# Designing a minibinder around a strand phenylalanine

A phenylalanine on a strand of the target, adenosylcobinamide-phosphate guanylyltransferase from Bacillota, sits at the heart of this site, within reach of all three helices of a 69-residue minibinder. All structures here are computed, so every effect on binding is a prediction rather than a measurement.

Target sequence: MDLIIGGAYQGKLTLAAQEYGLTPEDICDLAADDPVPGVRCYIHLEELTRRQEDTESYLPLLAAAEVVIAREIGSGVVPMDAGERAWRERHGRLLRQLAQQAGSVRRVFCGLTEVLK

Starting binder: SPEEFEAIYELFAEFFERKGINLSEAELRERFVAFYEIILAEVPPEDITPEYVKDYFGALNAFRDAVQS

Backbone model:
């Protein structure tokens, strides 16, 4: 499994679709659906972590994909409620676990692609 | 404020310099516009401070360090 992270609207899906030869049918949008067997590409991982407190149970299905696309959430000092803090923690934990299992990790940031692993 | 904007720009420039990425001033400014749009999608403009940006890049660097260790 390969992991592609970055900020919103950074062209992560376009990069992945070209590199992996993906069609819309290959993509599971985690904003709308939960992980299932046989998925080639997951997008919007941050939406799964927003609605699910136990995202780690999905790790085998996520790791079985060819590519997982997620927003990397930078953490600044801003007023936020406890729910937002808990979500950022869950999401960060899942990203680190995916990165440990990934064969490659890339960050798309401000028009640049950085190889992290 | 103009002073805060300059401080944020300097933090952004340092992020690329620390990675050894050499950008022209024009390239850096173009990418700064893209960066600012990312931040505007996440927080209200009044919360976009040099401290917020410093912590934002700190988190990005910490993740890279964790992945590479």
């Amino acid at each position: 499994m390969d992991l592609i992270i970055g900020g919103a609207y950074q062209g992560k899906l376009t990069l992945a679709a070209q590199e992996y030869g993906l069609t819309p049918e290959d993509i599971c949008d985690l904003a709308a659906d939960d992980p299932v067997p046989g998925v080639r590409c997951y997008i919007h991982l941050e939406e799964l972590t927003r609605r699910q407190e136990d995202t780690e149970s999905y790790l085998p299905l996520l790791a079985a994909a060819e590519v997982v696309i997620a927003r990397e959430i930078g953490s600044g000092v801003v007023p936020m409620d406890a729910g937002e803090r808990a979500w950022r923690e869950r999401h960060g934990r899942l990203l680190r676990q995916l990165a440990q299992q990934a064969g490659s990790v890339r960050r798309v940031f401000c028009g640049l692609t950085e190889v992290l692993k | 404020s103009p002073e805060e904007f300059e401080a944020i720009y300097e933090l952004f420039a340092e992020f690329f310099e620390r990675k050894g990425i050499n950008l022209s001033e024009a390239e850096l400014r173009e990418r700064f516009v893209a960066f600012y749009e990312i931040i505007l999608a996440e927080v209200p403009p009044e919360d976009i401070t040099p401290e917020y940006v410093k912590d934002y890049f700190g988190a990005l660097n910490a993740f890279r360090d964790a992945v590479q260790s």

That phenylalanine is target F109. Binder helices 1 and 2 gather around it and its neighbours C110 and L112, while helix 3 runs from the target loop at G74–V78 to target L116 and K117.

Mutations always refer to the binder. Each variant is built on and compared with the template, meaning the best design so far, initially the starting binder.

## 1. F35→L + I39→E

Does F35→L + I39→E weaken the interaction with the target?

Result: No, the predicted interaction tightens, and this variant becomes the template. In helix 2, L35 rests against target F109 and C110 as the phenylalanine did. Loop residue I39 has no lasting contact, whereas E39 touches target F109 and hydrogen-bonds to Q10 and the C110 backbone. These new bonds probably explain the gain, though neither mutation is tested alone.

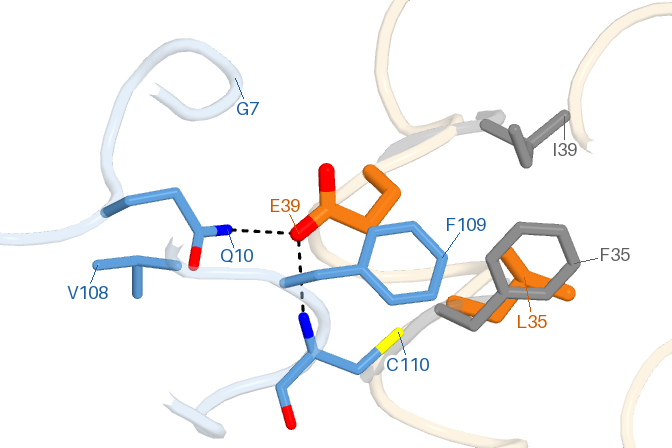
F35→L + I39→E near target Q10, F109 and C110, with old side chains gray, new ones orange and target residues blue. The close-ups each come from a single predicted structure, whose polar contacts are dashed; a bond that most other predictions lack is treated as absent in the text.

## 2. R31→E + A66→V

True or false: the R31→E + A66→V variant would outperform the template in binding the target.

Result: False, it is predicted to underperform badly, and it has no reliable bound pose. In the template, R31 of helix 2 hydrogen-bonds to the target's C110 backbone and lies against C110 and L112, while A66 of helix 3 only grazes target R96. Glutamate cannot donate that bond, making R31→E the likelier culprit.

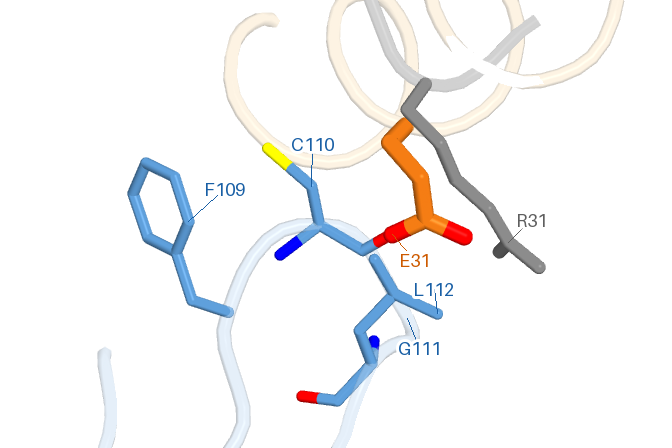
R31→E beside target C110, G111 and L112, overlaid on the template's pose.

## 3. L60→E + V67→W

What is the expected binding outcome of L60→E + V67→W relative to the template?

Result: Likely severely impaired, with no dependable placement on the target. On the template's helix 3, L60 contacts target E72, R107 and F109, and V67 meets target V105, L116 and K117. Glutamate would bring negative charge near target E72, and tryptophan may be too large for the valine's space.

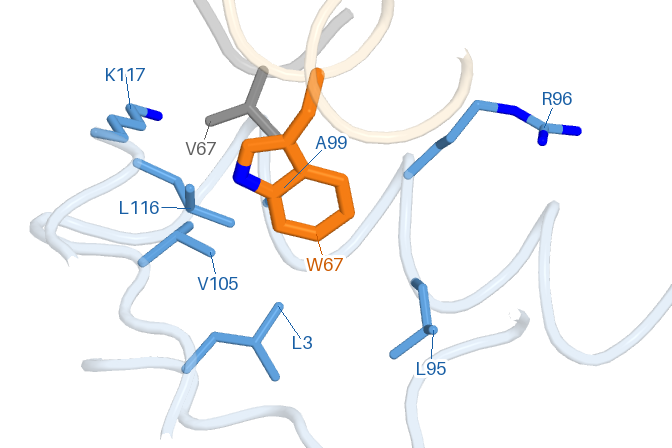
V67→W among target A99, V105, L116 and K117.

## 4. L60→T + F63→Q

What does L60→T + F63→Q do to the strength of the complex?

Result: It greatly weakens the modelled complex, leaving the pose uncertain. The template's F63, a helical turn beyond L60, nestles among target I5, L95, R96 and L116. Smaller, more polar side chains at both positions presumably cover this largely nonpolar surface poorly.

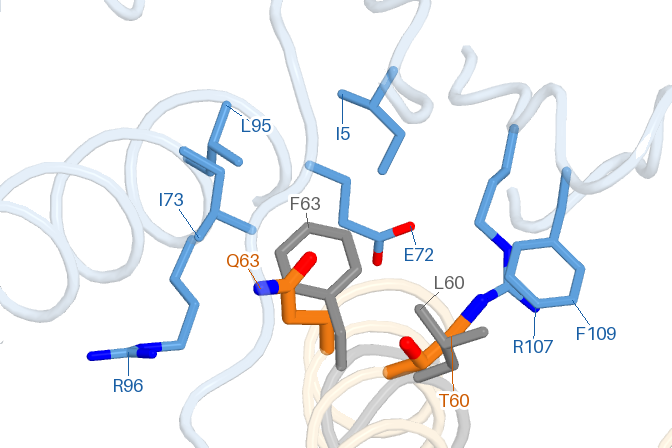
L60→T + F63→Q with target I5, E72, L95, R96, R107 and F109.

## 5. E39→L + E42→G

How does E39→L + E42→G affect the binder's recognition of the target?

Result: Predicted recognition suffers. In the binder loop, L39 loses the glutamate's hydrogen bonds to target Q10 and C110 and finds no stable partner. G42 exchanges a salt bridge with target R71 for a backbone hydrogen bond to target R88. Binder I38 gains contact with target Q10 and F109, apparently too little to replace the acidic side chains.

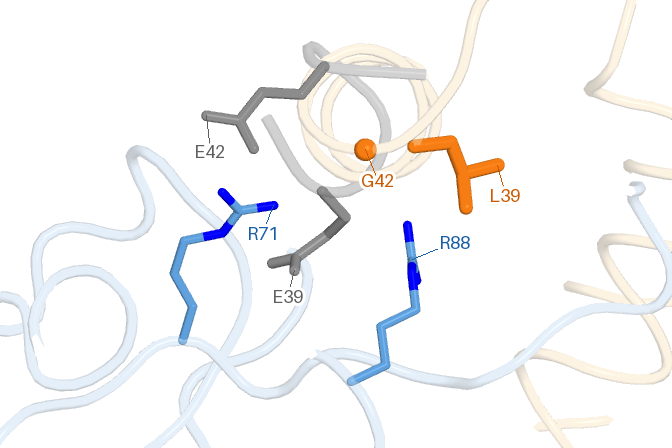
E39→L + E42→G with target R71 and R88.

## 6. K19→E + F57→Y

You are deciding whether to order K19→E + F57→Y. Does it bind better or worse than the template?

Result: Much worse; predicted binding drops sharply, and no trustworthy pose emerges. The template's K19, in helix 1, forms a salt bridge with target E114, which glutamate could turn into repulsion. F57, in helix 3, lightly touches target F109, and an added hydroxyl may fit poorly there. Either mutation could be responsible.

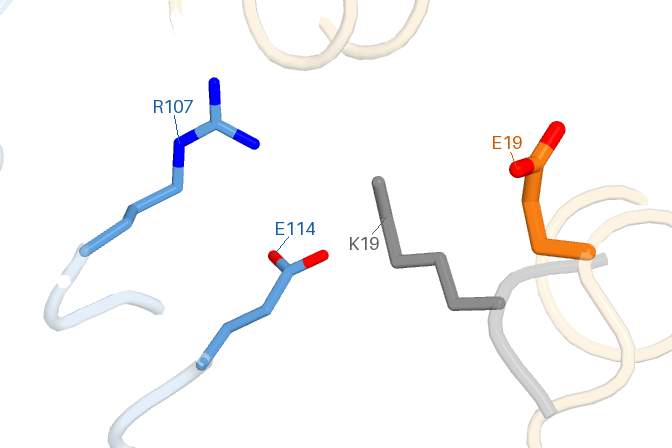
K19→E near target R107 and E114, overlaid on the template's pose.

## 7. A34→L + E39→V

Does A34→L + E39→V weaken the interaction?

Result: Yes, it weakens the predicted interaction. L34 in helix 2 touches target C110, just as alanine does. V39 gives up the hydrogen bonds to target Q10 and C110 and the contact with F109, suggesting again that a nonpolar side chain cannot do the glutamate's job.

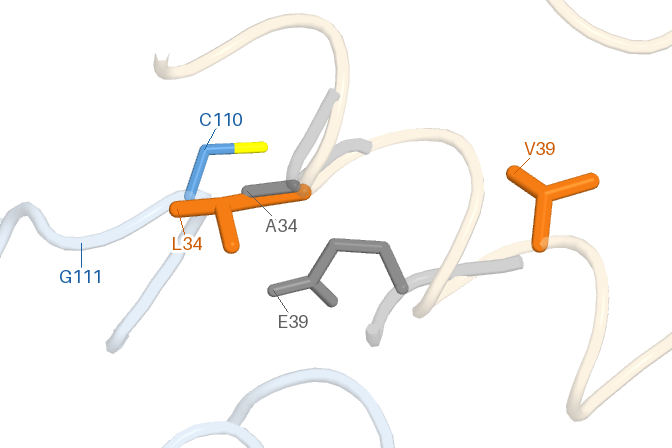
A34→L + E39→V with target C110 and G111.

## 8. E4→V + F57→L

True or false: E4→V + F57→L would outperform the template.

Result: True, it is predicted to bind better, and it becomes the template. L57 settles against target F109, which the phenylalanine only brushes, while position 4 in helix 1 makes no sustained contact either way. Leucine may fit the space better, although an indirect effect of V4 is possible. The gain comes despite lost contacts elsewhere, including binder Y56 with target F109.

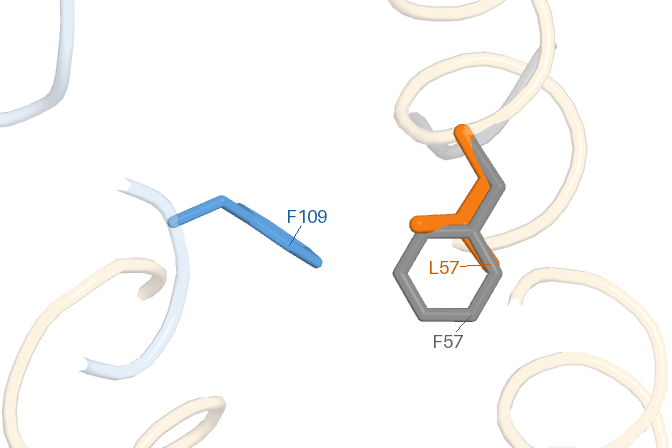
F57→L beside target F109.

## 9. F12→L + E39→D

What binding outcome is expected for F12→L + E39→D?

Result: Likely impaired relative to the template. D39 preserves the hydrogen bonds to target Q10 and the C110 backbone. In helix 1, L12 still reaches target F109 but loses C110, as does binder L35. Thinner packing around that cysteine is a plausible cause, though the shorter acid may also contribute.

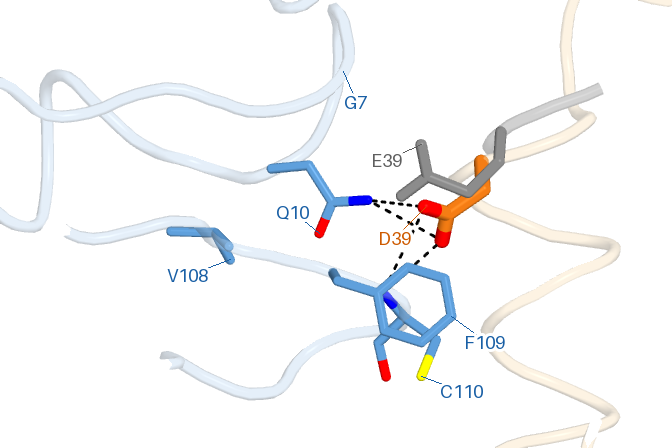
E39→D with target Q10, F109 and C110.

## 10. F12→Y + A59→G

What does F12→Y + A59→G do to the strength of the complex?

Result: It is predicted to weaken it greatly. Y12 keeps the ring's contacts with target F109 and C110, but binder R31 and L35 no longer pack against C110. Position 59 only skims target S75 before and after, and loses a faint touch on G74. These modest shifts do not fully explain so large a drop; burying a hydroxyl or loosening helix 3 with glycine might.

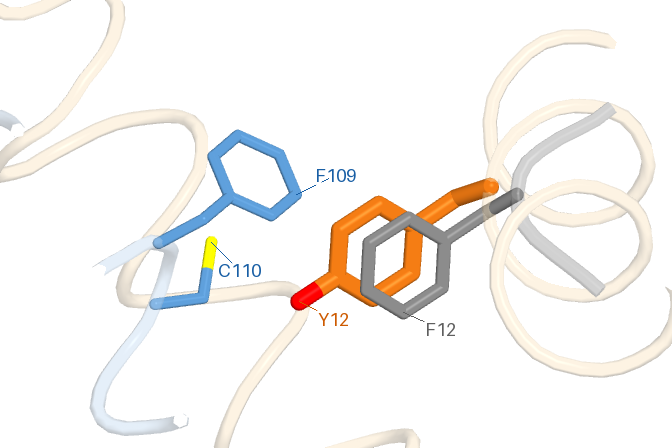
F12→Y against target F109 and C110.

## 11. K19→G + L60→N

How well does the binder recognise the target after K19→G + L60→N?

Result: Recognition is expected to suffer. G19 loses the salt bridge to target E114. N60 retains the backbone hydrogen bond and contact with target R107, but lets go of E72 and F109. That lost packing may matter, as may a flexible glycine in helix 1.

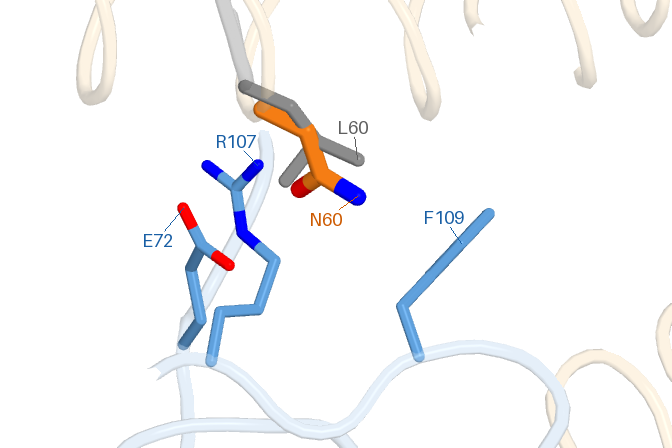
L60→N with target E72, R107 and F109.

## 12. K19→N + I38→V

Suppose you are considering K19→N + I38→V. Does it bind better or worse than the template?

Result: Better; predicted binding improves, and this variant becomes the template. Loop residue V38 rests on target Q10, which isoleucine scarcely reaches, and binder E39 gains packing against target C110. N19 only grazes target E114, so the lysine's salt bridge appears dispensable. A closer fit of the loop could explain the gain, as could removing a positive charge near target R107.

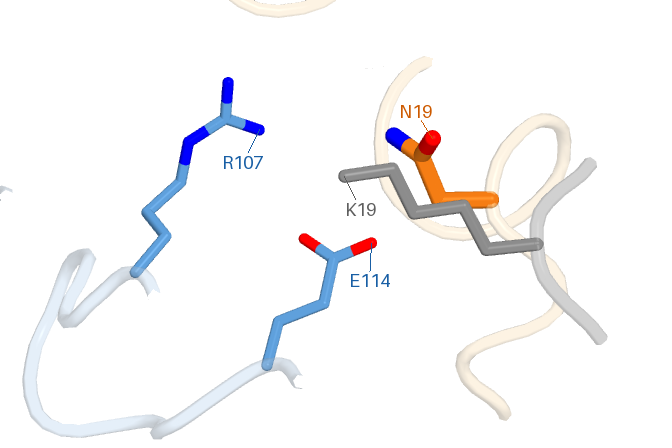
K19→N near target R107 and E114.

## 13. L60→F + F63→I

Does L60→F + F63→I weaken the interaction?

Result: Yes, the computed interaction is far weaker. F60 keeps the leucine's contacts and adds target G6, while I63 holds target I5, L95 and R96 but loses L116. Despite some new contacts elsewhere, binder E42 loses its salt bridge to target R71, and binder L35 and Y52 part from target F109 and V78, respectively. Moving bulk along helix 3 may shift how the whole binder sits.

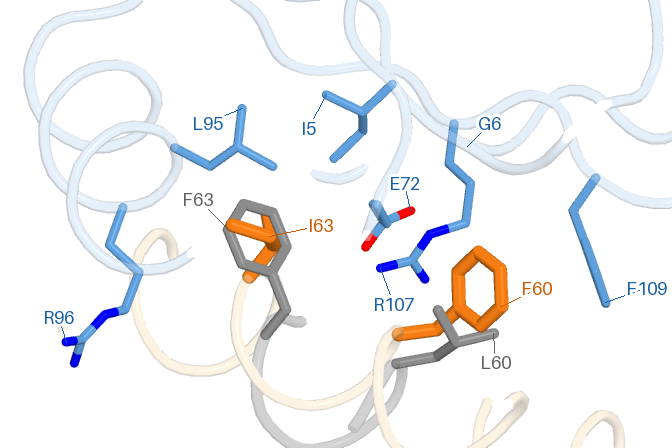
L60→F + F63→I among target I5, G6, E72, L95, R107 and F109.

## 14. F12→I + A59→Y

Relative to the template, what is the expected outcome of F12→I + A59→Y?

Result: Binding is likely impaired. Y59 extends the alanine's contact with target G74 to E72 and I73. I12, like leucine earlier, keeps target F109 but loses C110. The missing ring may outweigh the added contacts, or the tyrosine may itself fit poorly.

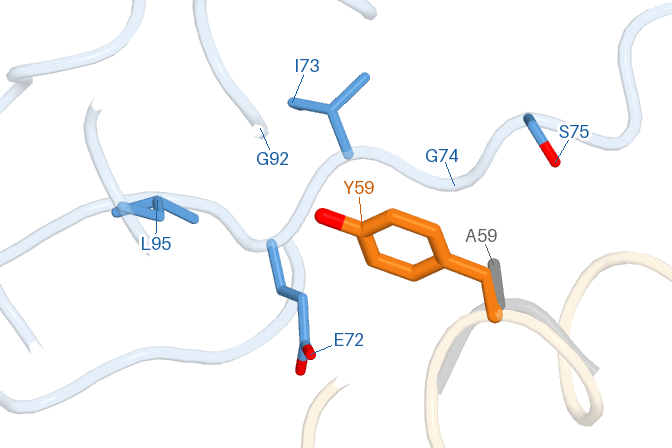
A59→Y beside target E72, I73 and G74.

## 15. L23→R + E39→F

What does L23→R + E39→F do to the strength of the complex?

Result: It weakens the modelled complex severely. Loop residue L23 leans on target L112, which arginine hardly touches. F39 loses the hydrogen bond to the target's C110 backbone along with the packing on F109 and C110. Both mutations seem mismatched, with a charge facing a leucine and a nonpolar ring replacing a hydrogen-bond acceptor.

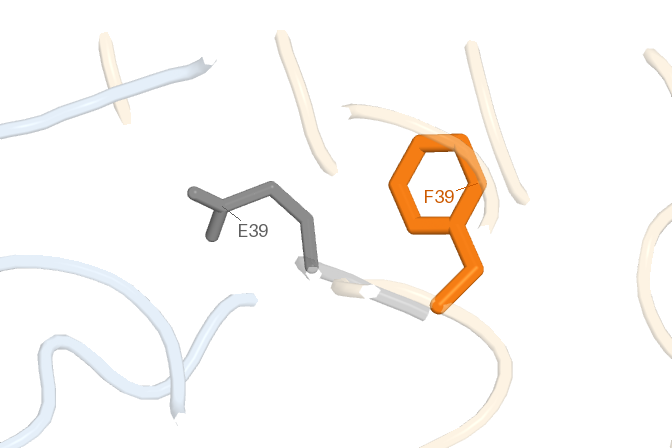
E39→F, with no target residue near enough to be drawn.

## 16. Y56→Q + F63→E

True or false: Y56→Q + F63→E would outperform the template.

Result: False, it is predicted to fall far short, with no convincing bound arrangement. In the template's helix 3, Y56 makes only glancing contact with target E72 and F109, whereas F63 sits among target I5, L95, R96 and L116. Placing a charge in that mostly hydrophobic patch is probably the larger cost, even with target R96 nearby.

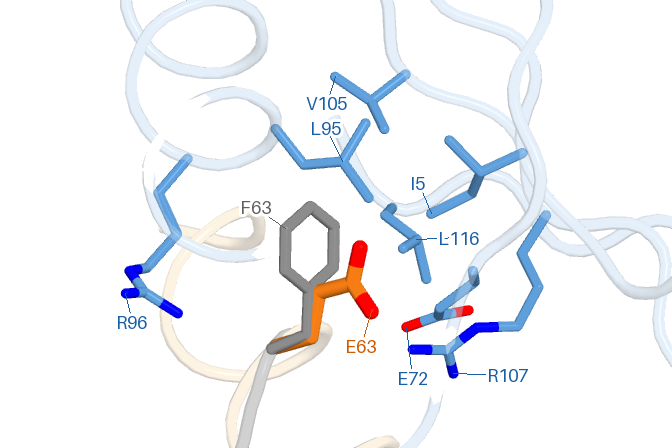
F63→E among target I5, L95, R96 and L116, overlaid on the template's pose.

## 17. I21→P + L23→F

If you ordered I21→P + L23→F, should you expect better or worse binding than the template's?

Result: Worse; predicted binding drops, so the template stays. In the loop after helix 1, P21 loses the isoleucine's contact with target E114, while F23 meets target L112 just as leucine does. The lost contact or proline's constraint on the backbone may be responsible, though the larger ring cannot be excluded.

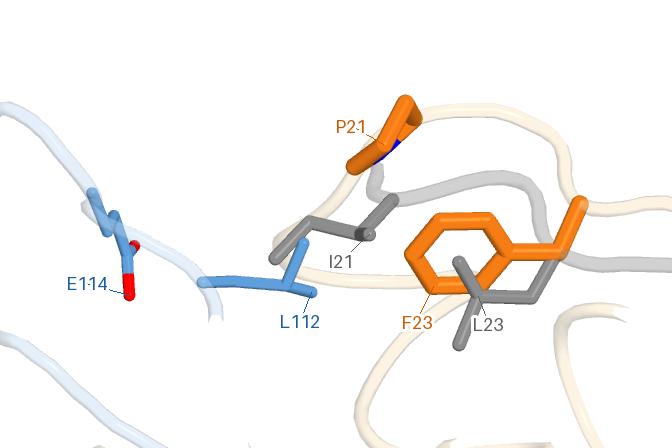
I21→P + L23→F with target L112 and E114.

## What this target wants from a binder

The best design overall is variant 12, which carries E4→V + K19→N + F35→L + I38→V + I39→E + F57→L and is predicted to bind far better than the start.

Final binder: SPEVFEAIYELFAEFFERNGINLSEAELRERFVALYEVELAEVPPEDITPEYVKDYLGALNAFRDAVQS

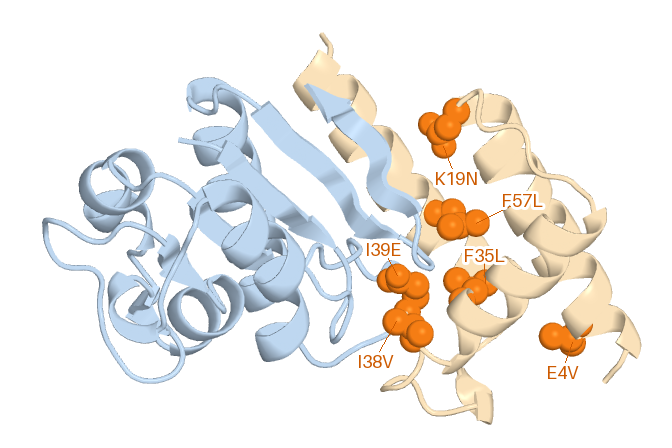
The final complex, with the target pale blue, the binder pale orange and side chains that differ from the start as orange spheres.

Because the mutations come in pairs, preferences at single positions are inferences. The predictions favor a hydrophobic cradle around target F109, C110 and L112, built from binder F12, F15, F16, L23, L35 and L57. Phenylalanine is preferred at binder position 12, while leucine serves well at 35 and 57. Beside this cradle, they favor binder R31 and E39 as hydrogen-bond partners for the target's C110 backbone, with a compact V38 against target Q10. Binder position 19 can be neutral and polar.

Along helix 3, the predictions favor leucine at 60, against target E72, R107 and F109, and phenylalanine at 63, against target I5, L95, R96 and L116. Binder V67 continues that nonpolar face.

They disfavor nonpolar residues at binder position 39, polar or charged ones at 60 and 63, and moving the aromatic ring from 63 to 60. Glutamate at 19 or 31, glycine in the helices and proline at 21 also appear only in variants predicted to bind less well.